# Designing a minibinder for a Chloroflexota thioredoxin-like protein

The target was a thioredoxin-like fold domain-containing protein from a Chloroflexota bacterium.

Target sequence: MDMFGDFQCPACGEFARTIEPMFMQRYVDTGKVAFVWHDYTWIGDESVTAAQAARCAGRQGQFWAYHDYLYGHQRGENAGQFSRANLEAFAGVLGLDTTAFNLCMELEPDVSAIRESLNRGLARGVEVTPSFLINGDLKIGAPPINRLAALVDAYLARSPAP

Starting binder: MSLSKEEKREKLEVLFEELEELIEELQRITSEPDFVETPADEIPYPGSGGTGSNPMESDPALRTKEEIFQKLVEIKKVLQA

The two are predicted to dock like this:
């Protein structure tokens, strides 16, 4: 399953806090479904800055811990919550190497990859976040866990086991 | 934590030499006529059975870029020591 998300998107935050943990446990940790994150930085400049920060954490093996932390600490959109200063403070709270993290934030080595991801989402018909590709089918918005589970179970019933 | 001025100079000389070697290695890799940069725009969840191999570990150019970055981190730490 492919997810297109923006760290400032409230609906993505709802998904990450309520649905995603159970989905990971049921389908991903069991090896039934692959899960791939795609940046879709459409809300504003702090979306790009936050996406870079998560990738800086990823260089230290902590992308998903940082991803979850951002969704746990959303506060408005383009309002300074995901400023560089705050994103660097979050890295400190998570116990990351802050010298490496802050240098990564200064160099911004992933901006091209973040833009490429947005452009690929646009080309695939993504218009809002969250959006998902499930067996090549674009699904807009986060369905309730029971509906998401039914869609995924129907796909698994039609496809070979991994 | 505190380094003398001479200790910093000695460490930086070694680190800059190592950085130069890494930059030369990257130039050799990226100068090949058949060089194609591996895309790094997707982020797979760990332990998933997906198609996403980790391009950072398998692409020599991406590995060398990461080594350059880590060398810059080492240099910054010496400057701050």
């Amino acid at each position: 399953m492919d997810m297109f998300g923006d760290f400032q998107c409230p609906a993505c935050g709802e998904f990450a806090r309520t649905i995603e943990p159970m989905f990971m446990q049921r389908y991903v940790d069991t090896g039934k479904v692959a899960f791939v994150w795609h940046d879709y930085t459409w809300i504003g400049d702090e979306s790009v800055t936050a996406a870079q920060a998560a990738r800086c954490a990823g260089r230290q093996g902590q992308f998903w811990a940082y991803h979850d932390y951002l969704y746990g600490h959303q506060r408005g959109e383009n309002a300074g919550q995901f400023s560089r200063a705050n994103l660097e403070a979050f890295a400190g709270v998570l116990g990351l190497d802050t010298t490496a993290f802050n240098l990564c934030m200064e160099l911004e080595p992933d901006v091209s990859a973040i833009r490429e991801s947005l452009n690929r989402g646009l080309a695939r018909g993504v218009e809002v976040t969250p959006s998902f590709l499930i067996n090549g089918d674009l699904k807009i918005g986060a369905p309730p866990i029971n509906r998401l589970a039914a869609l995924v179970d129907a796909y698994l019933a039609r496809s070979p086991a991994p | 934590m505190s380094l003398s001025k001479e200790e910093k100079r000695e460490k930086l000389e070694v680190l800059f030499e190592e950085l130069e070697e890494l930059i030369e290695e990257l130039q050799r890799i990226t100068s090949e006529p058949d060089f194609v940069e591996t895309p790094a725009d997707e982020i797979p969840y760990p332990g998933s059975g997906g198609t996403g191999s980790n391009p950072m570990e398998s692409d020599p150019a991406l590995r060398t870029k990461e080594e350059i970055f880590q060398k810059l981190v080492e240099i910054k730490k010496v400057l701050q020591a």

All structures and binding outcomes here were computed, not measured.

## Trial 1

The binder's swaps were D to Q at position 41, S to P at 48 and E to K at 66. The modelled interaction stayed about the same, so the starting design remained the baseline. Loop residue 41 lost its salt bridge to target R120, and position 66, in the second helix, lost one to target R59. P48 traded target A34 for D29, T30 and G31. Either the bridges mattered little or the new contacts compensated.

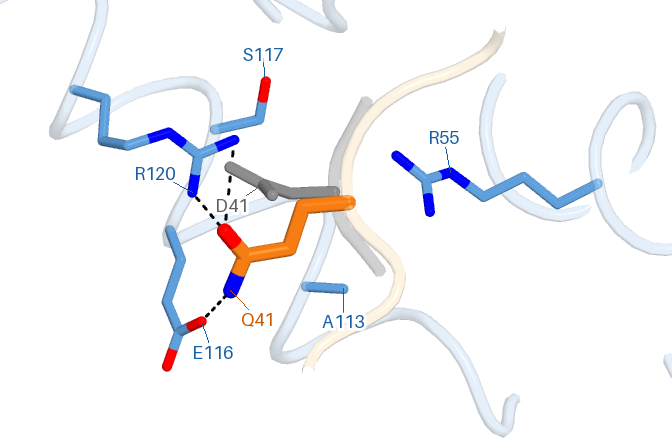
D to Q at position 41 (old side chain gray, new orange), with target R55, A113, S117 and R120 in blue. Throughout, dashed lines are the polar contacts of just the one model drawn; a bond that most other predictions lack is treated as absent in the text.

## Trial 2

With Y to F at position 45, G to N at 49 and V to N at 73, the modelled interaction became far weaker, leaving no reliable binding arrangement. Loop residue Y45 had nestled against target M24, V28, F35 and W64, while helical V73 touched target A100. Removing the tyrosine hydroxyl or making 73 polar could have hurt, but neither was tested alone.

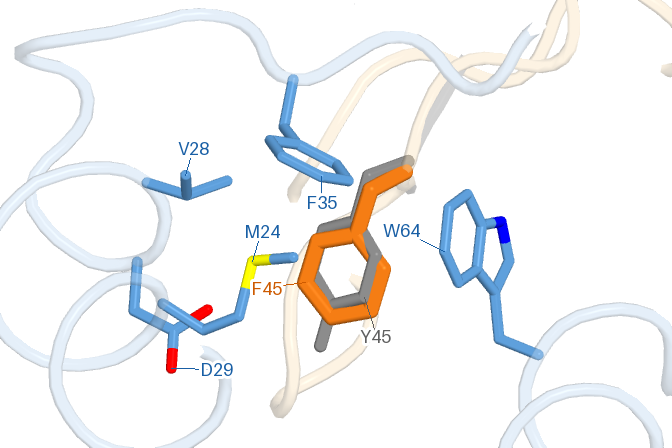
Y to F at position 45, with target M24, V28, F35 and W64.

## Trial 3

Swapping D to W at position 41, Y to H at 45 and E to W at 66 greatly weakened the modelled interaction. No dependable pose emerged. Bulky rings replaced two salt-bridging acids, and histidine probably suited Y45's greasy surroundings poorly.

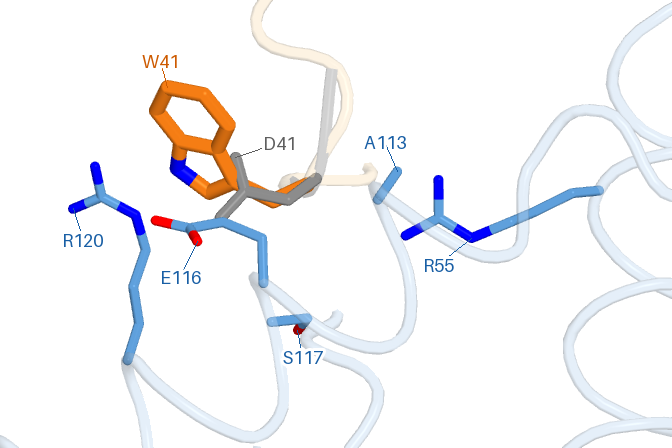
D to W at position 41, with target R55, S117 and R120.

## Trial 4

E to S at position 42 and S to A at 48 left the modelled interaction essentially unchanged, and neither was kept. The shorter S42 still touched target H38 but no longer V36, while A48 shifted from target A34 to D29 and T30. Both loop positions seemed to tolerate small side chains.

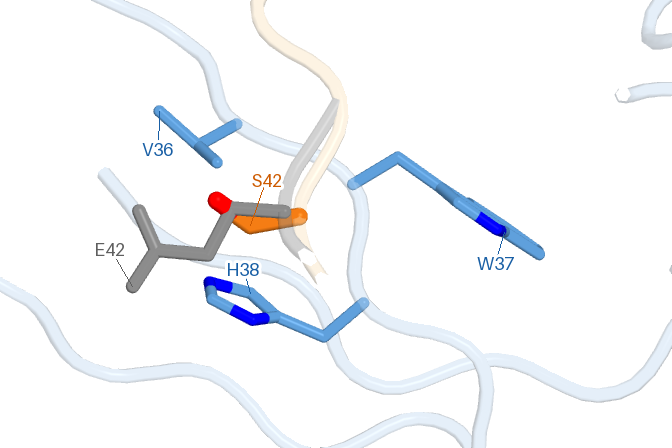
E to S at position 42, with target V36 and H38.

## Trial 5

After G to A at position 50, the modelled interaction was about as strong as before. The loop glycine had no lasting target contact, and the added methyl only grazed target A34. The baseline stood.

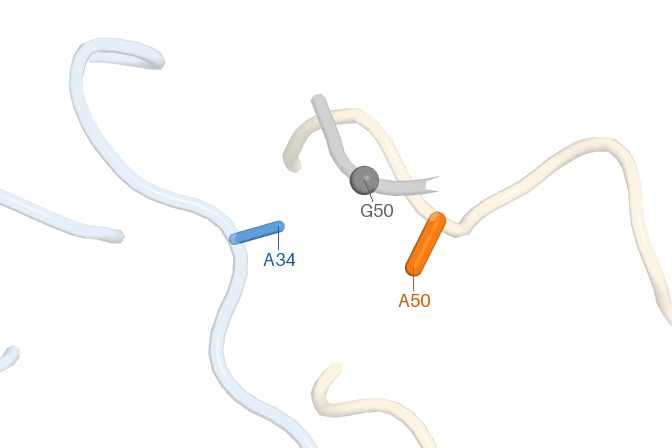
G to A at position 50, with target A34.

## Trial 6

F to D at position 69 made the modelled interaction far weaker, and the binder could not be placed reliably. From the second helix, F69 had rested on target A100, L103 and C104. Burying a charged carboxylate against that nonpolar patch would likely be costly.

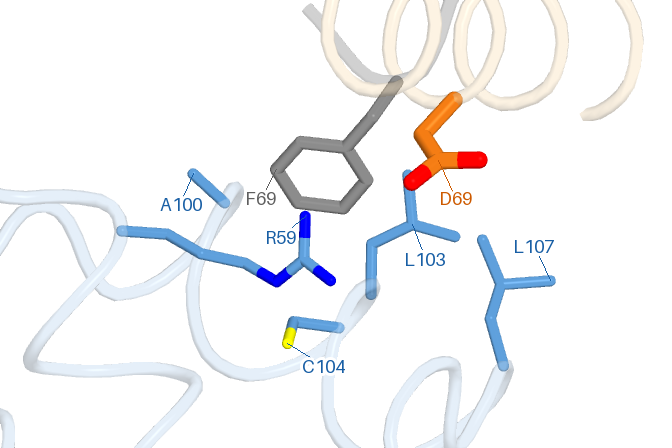
F to D at position 69, with target A100, L103 and C104.

## Trial 7

P to F at position 39 strengthened the modelled interaction and gave a new baseline. The loop proline had only brushed target R120, whereas phenylalanine lay against S112, A113 and E116 on a target helix. That broader coverage apparently outweighed losses elsewhere, including binder D41's backbone hydrogen bond to target R55.

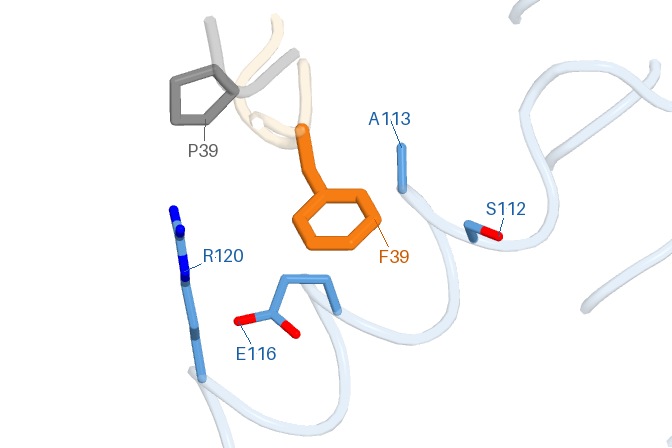
P to F at position 39, with target S112, A113, E116 and R120.

## Trial 8

Next came F to L at position 39, S to I at 48 and Q to Y at 80. The modelled interaction got weaker. L39 no longer reached target A113, I48 gave up target A34 and a hydrogen bond to F35's backbone, and helical Y80 lost glutamine's hydrogen bond to target T99. Any of these could have contributed.

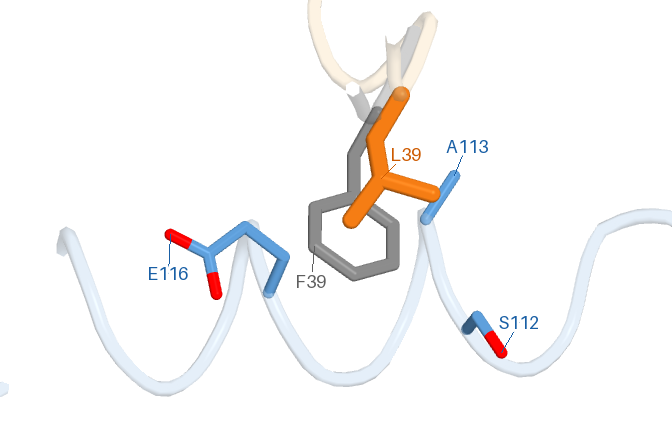
F to L at position 39, with target S112, A113 and E116.

## Trial 9

A far weaker modelled interaction followed Y to L at position 45, E to F at 66 and Q to R at 80. No trustworthy pose remained. Leucine lacks the ring that had met target F35 and W64, and phenylalanine cannot form a salt bridge with target R59. Position 45 was again a suspect, though never isolated.

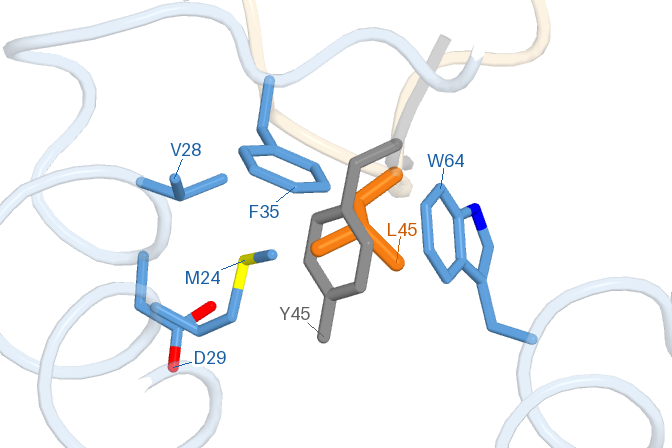
Y to L at position 45, with target M24, V28, F35 and W64.

## Trial 10

P to I at position 44 weakened the modelled interaction. Isoleucine touched target V36, but the backbone hydrogen bond to target W64 disappeared. Proline's rigidity may have held the loop in a favorable shape.

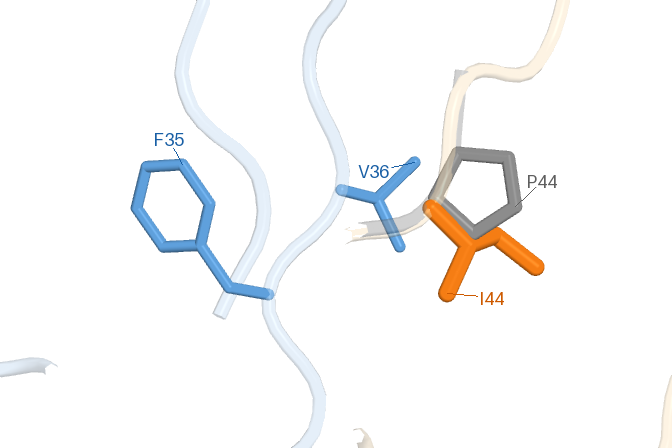
P to I at position 44, with target F35 and V36.

## Trial 11

With E to L at position 42 and E to G at 66, the modelled interaction weakened sharply. L42 kept its contacts with target V36 and H38, while G66 lost the salt bridge and scarcely reached target R59. Since that bridge also vanished harmlessly in trial 1, glycine loosening the helix, or an unseen cost of L42, may have mattered more.

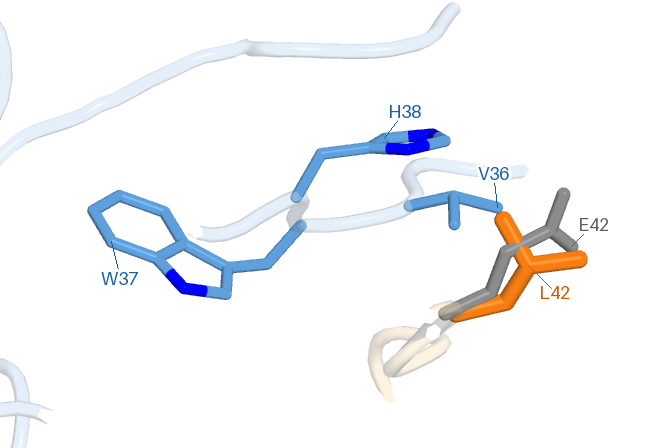
E to L at position 42, with target V36 and H38.

## Trial 12

The modelled interaction grew stronger with A to N at position 40 and D to I at 41, and both joined the baseline. N40 kept alanine's backbone hydrogen bond to target R55. I41 gave up the R120 salt bridge but restored its own backbone bond to R55 and lay along target E116, S117 and R120. Nonpolar contact with the carbon portions of those side chains may have helped, though the credit belongs to the pair.

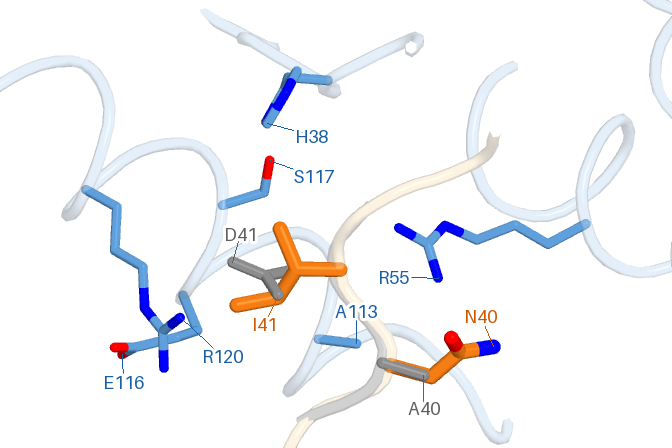
D to I at position 41 and A to N at 40, with target R55, E116, S117 and R120.

## Trial 13

P to Q at position 44 and E to D at 66 produced a weaker modelled interaction. Q44 kept the backbone bond to target W64 and added V36, so a lost hydrogen bond could not explain both results at 44, whereas lost rigidity could. The shorter D66 retained the salt bridge to target R59 but no longer lay against it.

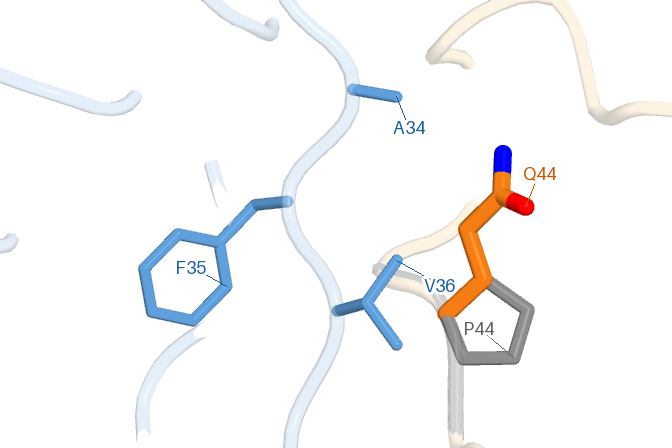
P to Q at position 44, with target A34, F35 and V36.

## Trial 14

Swapping V to T at position 36, T to V at 38 and S to T at 58 made the modelled interaction stronger, and all three were carried forward. None of these binder loop positions touched the target consistently, before or after, so contacts did not explain the gain.

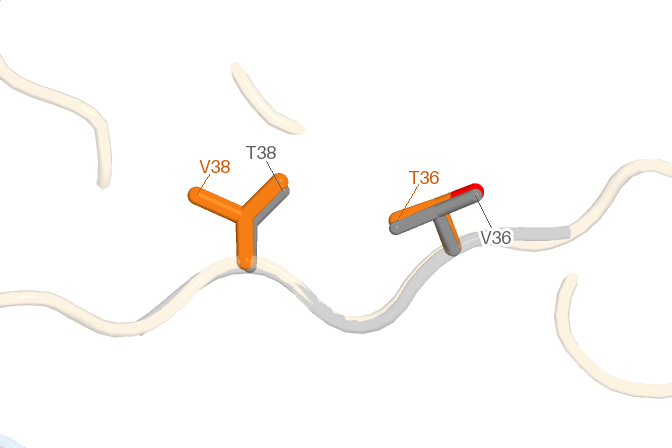
V to T at position 36 and T to V at 38, with no target residue close enough to draw.

## Trial 15

I to L at position 43 left the modelled interaction much weaker. Leucine preserved the backbone pairing with target W37 and contact with W37 and F63, but lost R55. Binder E66 and F69 also stopped resting against target R59. Merely moving a branch point did this, suggesting a tight shape requirement.

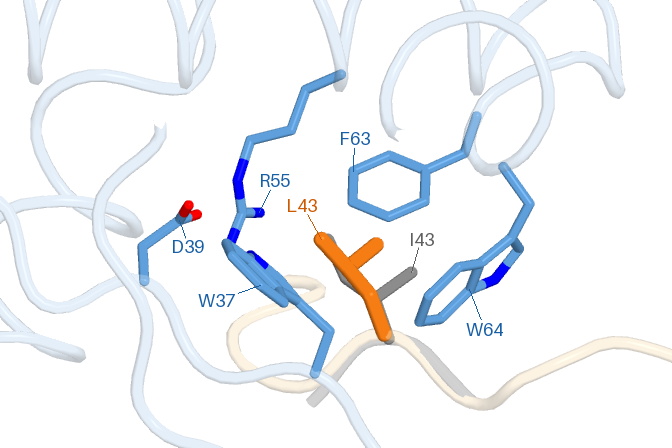
I to L at position 43, with target W37, R55 and F63.

## Trial 16

After S to H at position 48, the modelled interaction was weaker. Serine had sat against target A34, while histidine touched G31 instead, and binder E66 lay less closely against target R59. The ring may have fitted this loop position poorly.

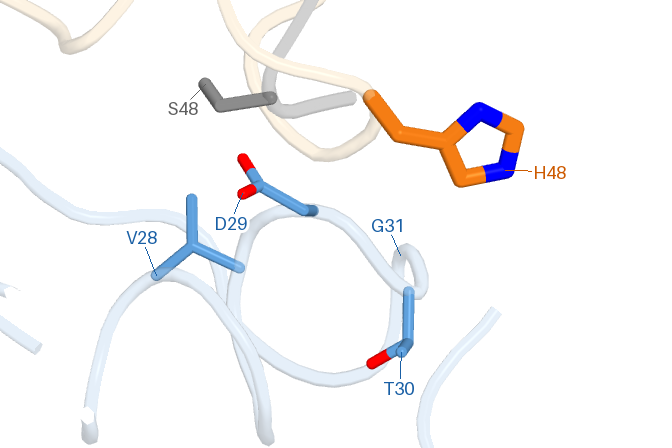
S to H at position 48, with target D29, T30 and G31 and the old binder overlaid on the new pose.

## The best design

The best design came from trial 14 and carried the swaps from trials 7, 12 and 14. Its modelled interaction was far stronger than the starting binder's.

Final binder: MSLSKEEKREKLEVLFEELEELIEELQRITSEPDFTEVFNIEIPYPGSGGTGSNPMETDPALRTKEEIFQKLVEIKKVLQA

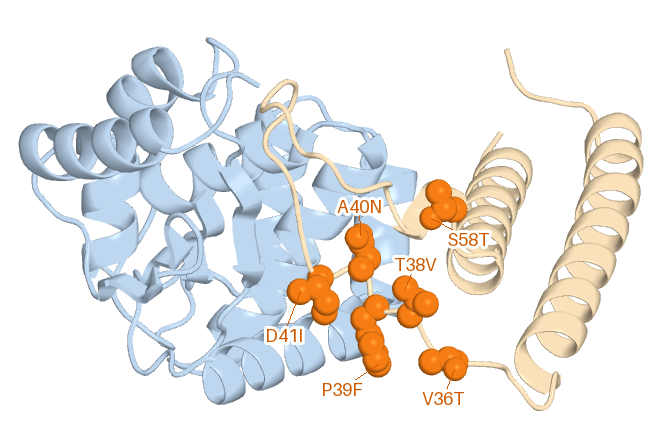
The final complex, with the target pale blue, the binder pale orange and side chains that differ from the start as orange spheres.

## What this target wants

The predictions favor a binder loop that pairs its backbone with target strand residues W37 and F35, through positions 43 and 45, and hydrogen-bonds to R55 and W64. They favor isoleucine at 43, proline at 44 and phenylalanine at 39, against target S112, A113 and E116. Tyrosine at 45 and the N40/I41 pair also look worth keeping, though that evidence came from combined swaps.

On the binder's second helix, they favor a large hydrophobic residue such as F69 against target L103, C104 and L107. Salt bridges at 41 and 66 appear negotiable. The predictions argue against charge at 69, leucine at 43, replacing P44, histidine at 48 and, less certainly, glycine or aromatic rings at 66.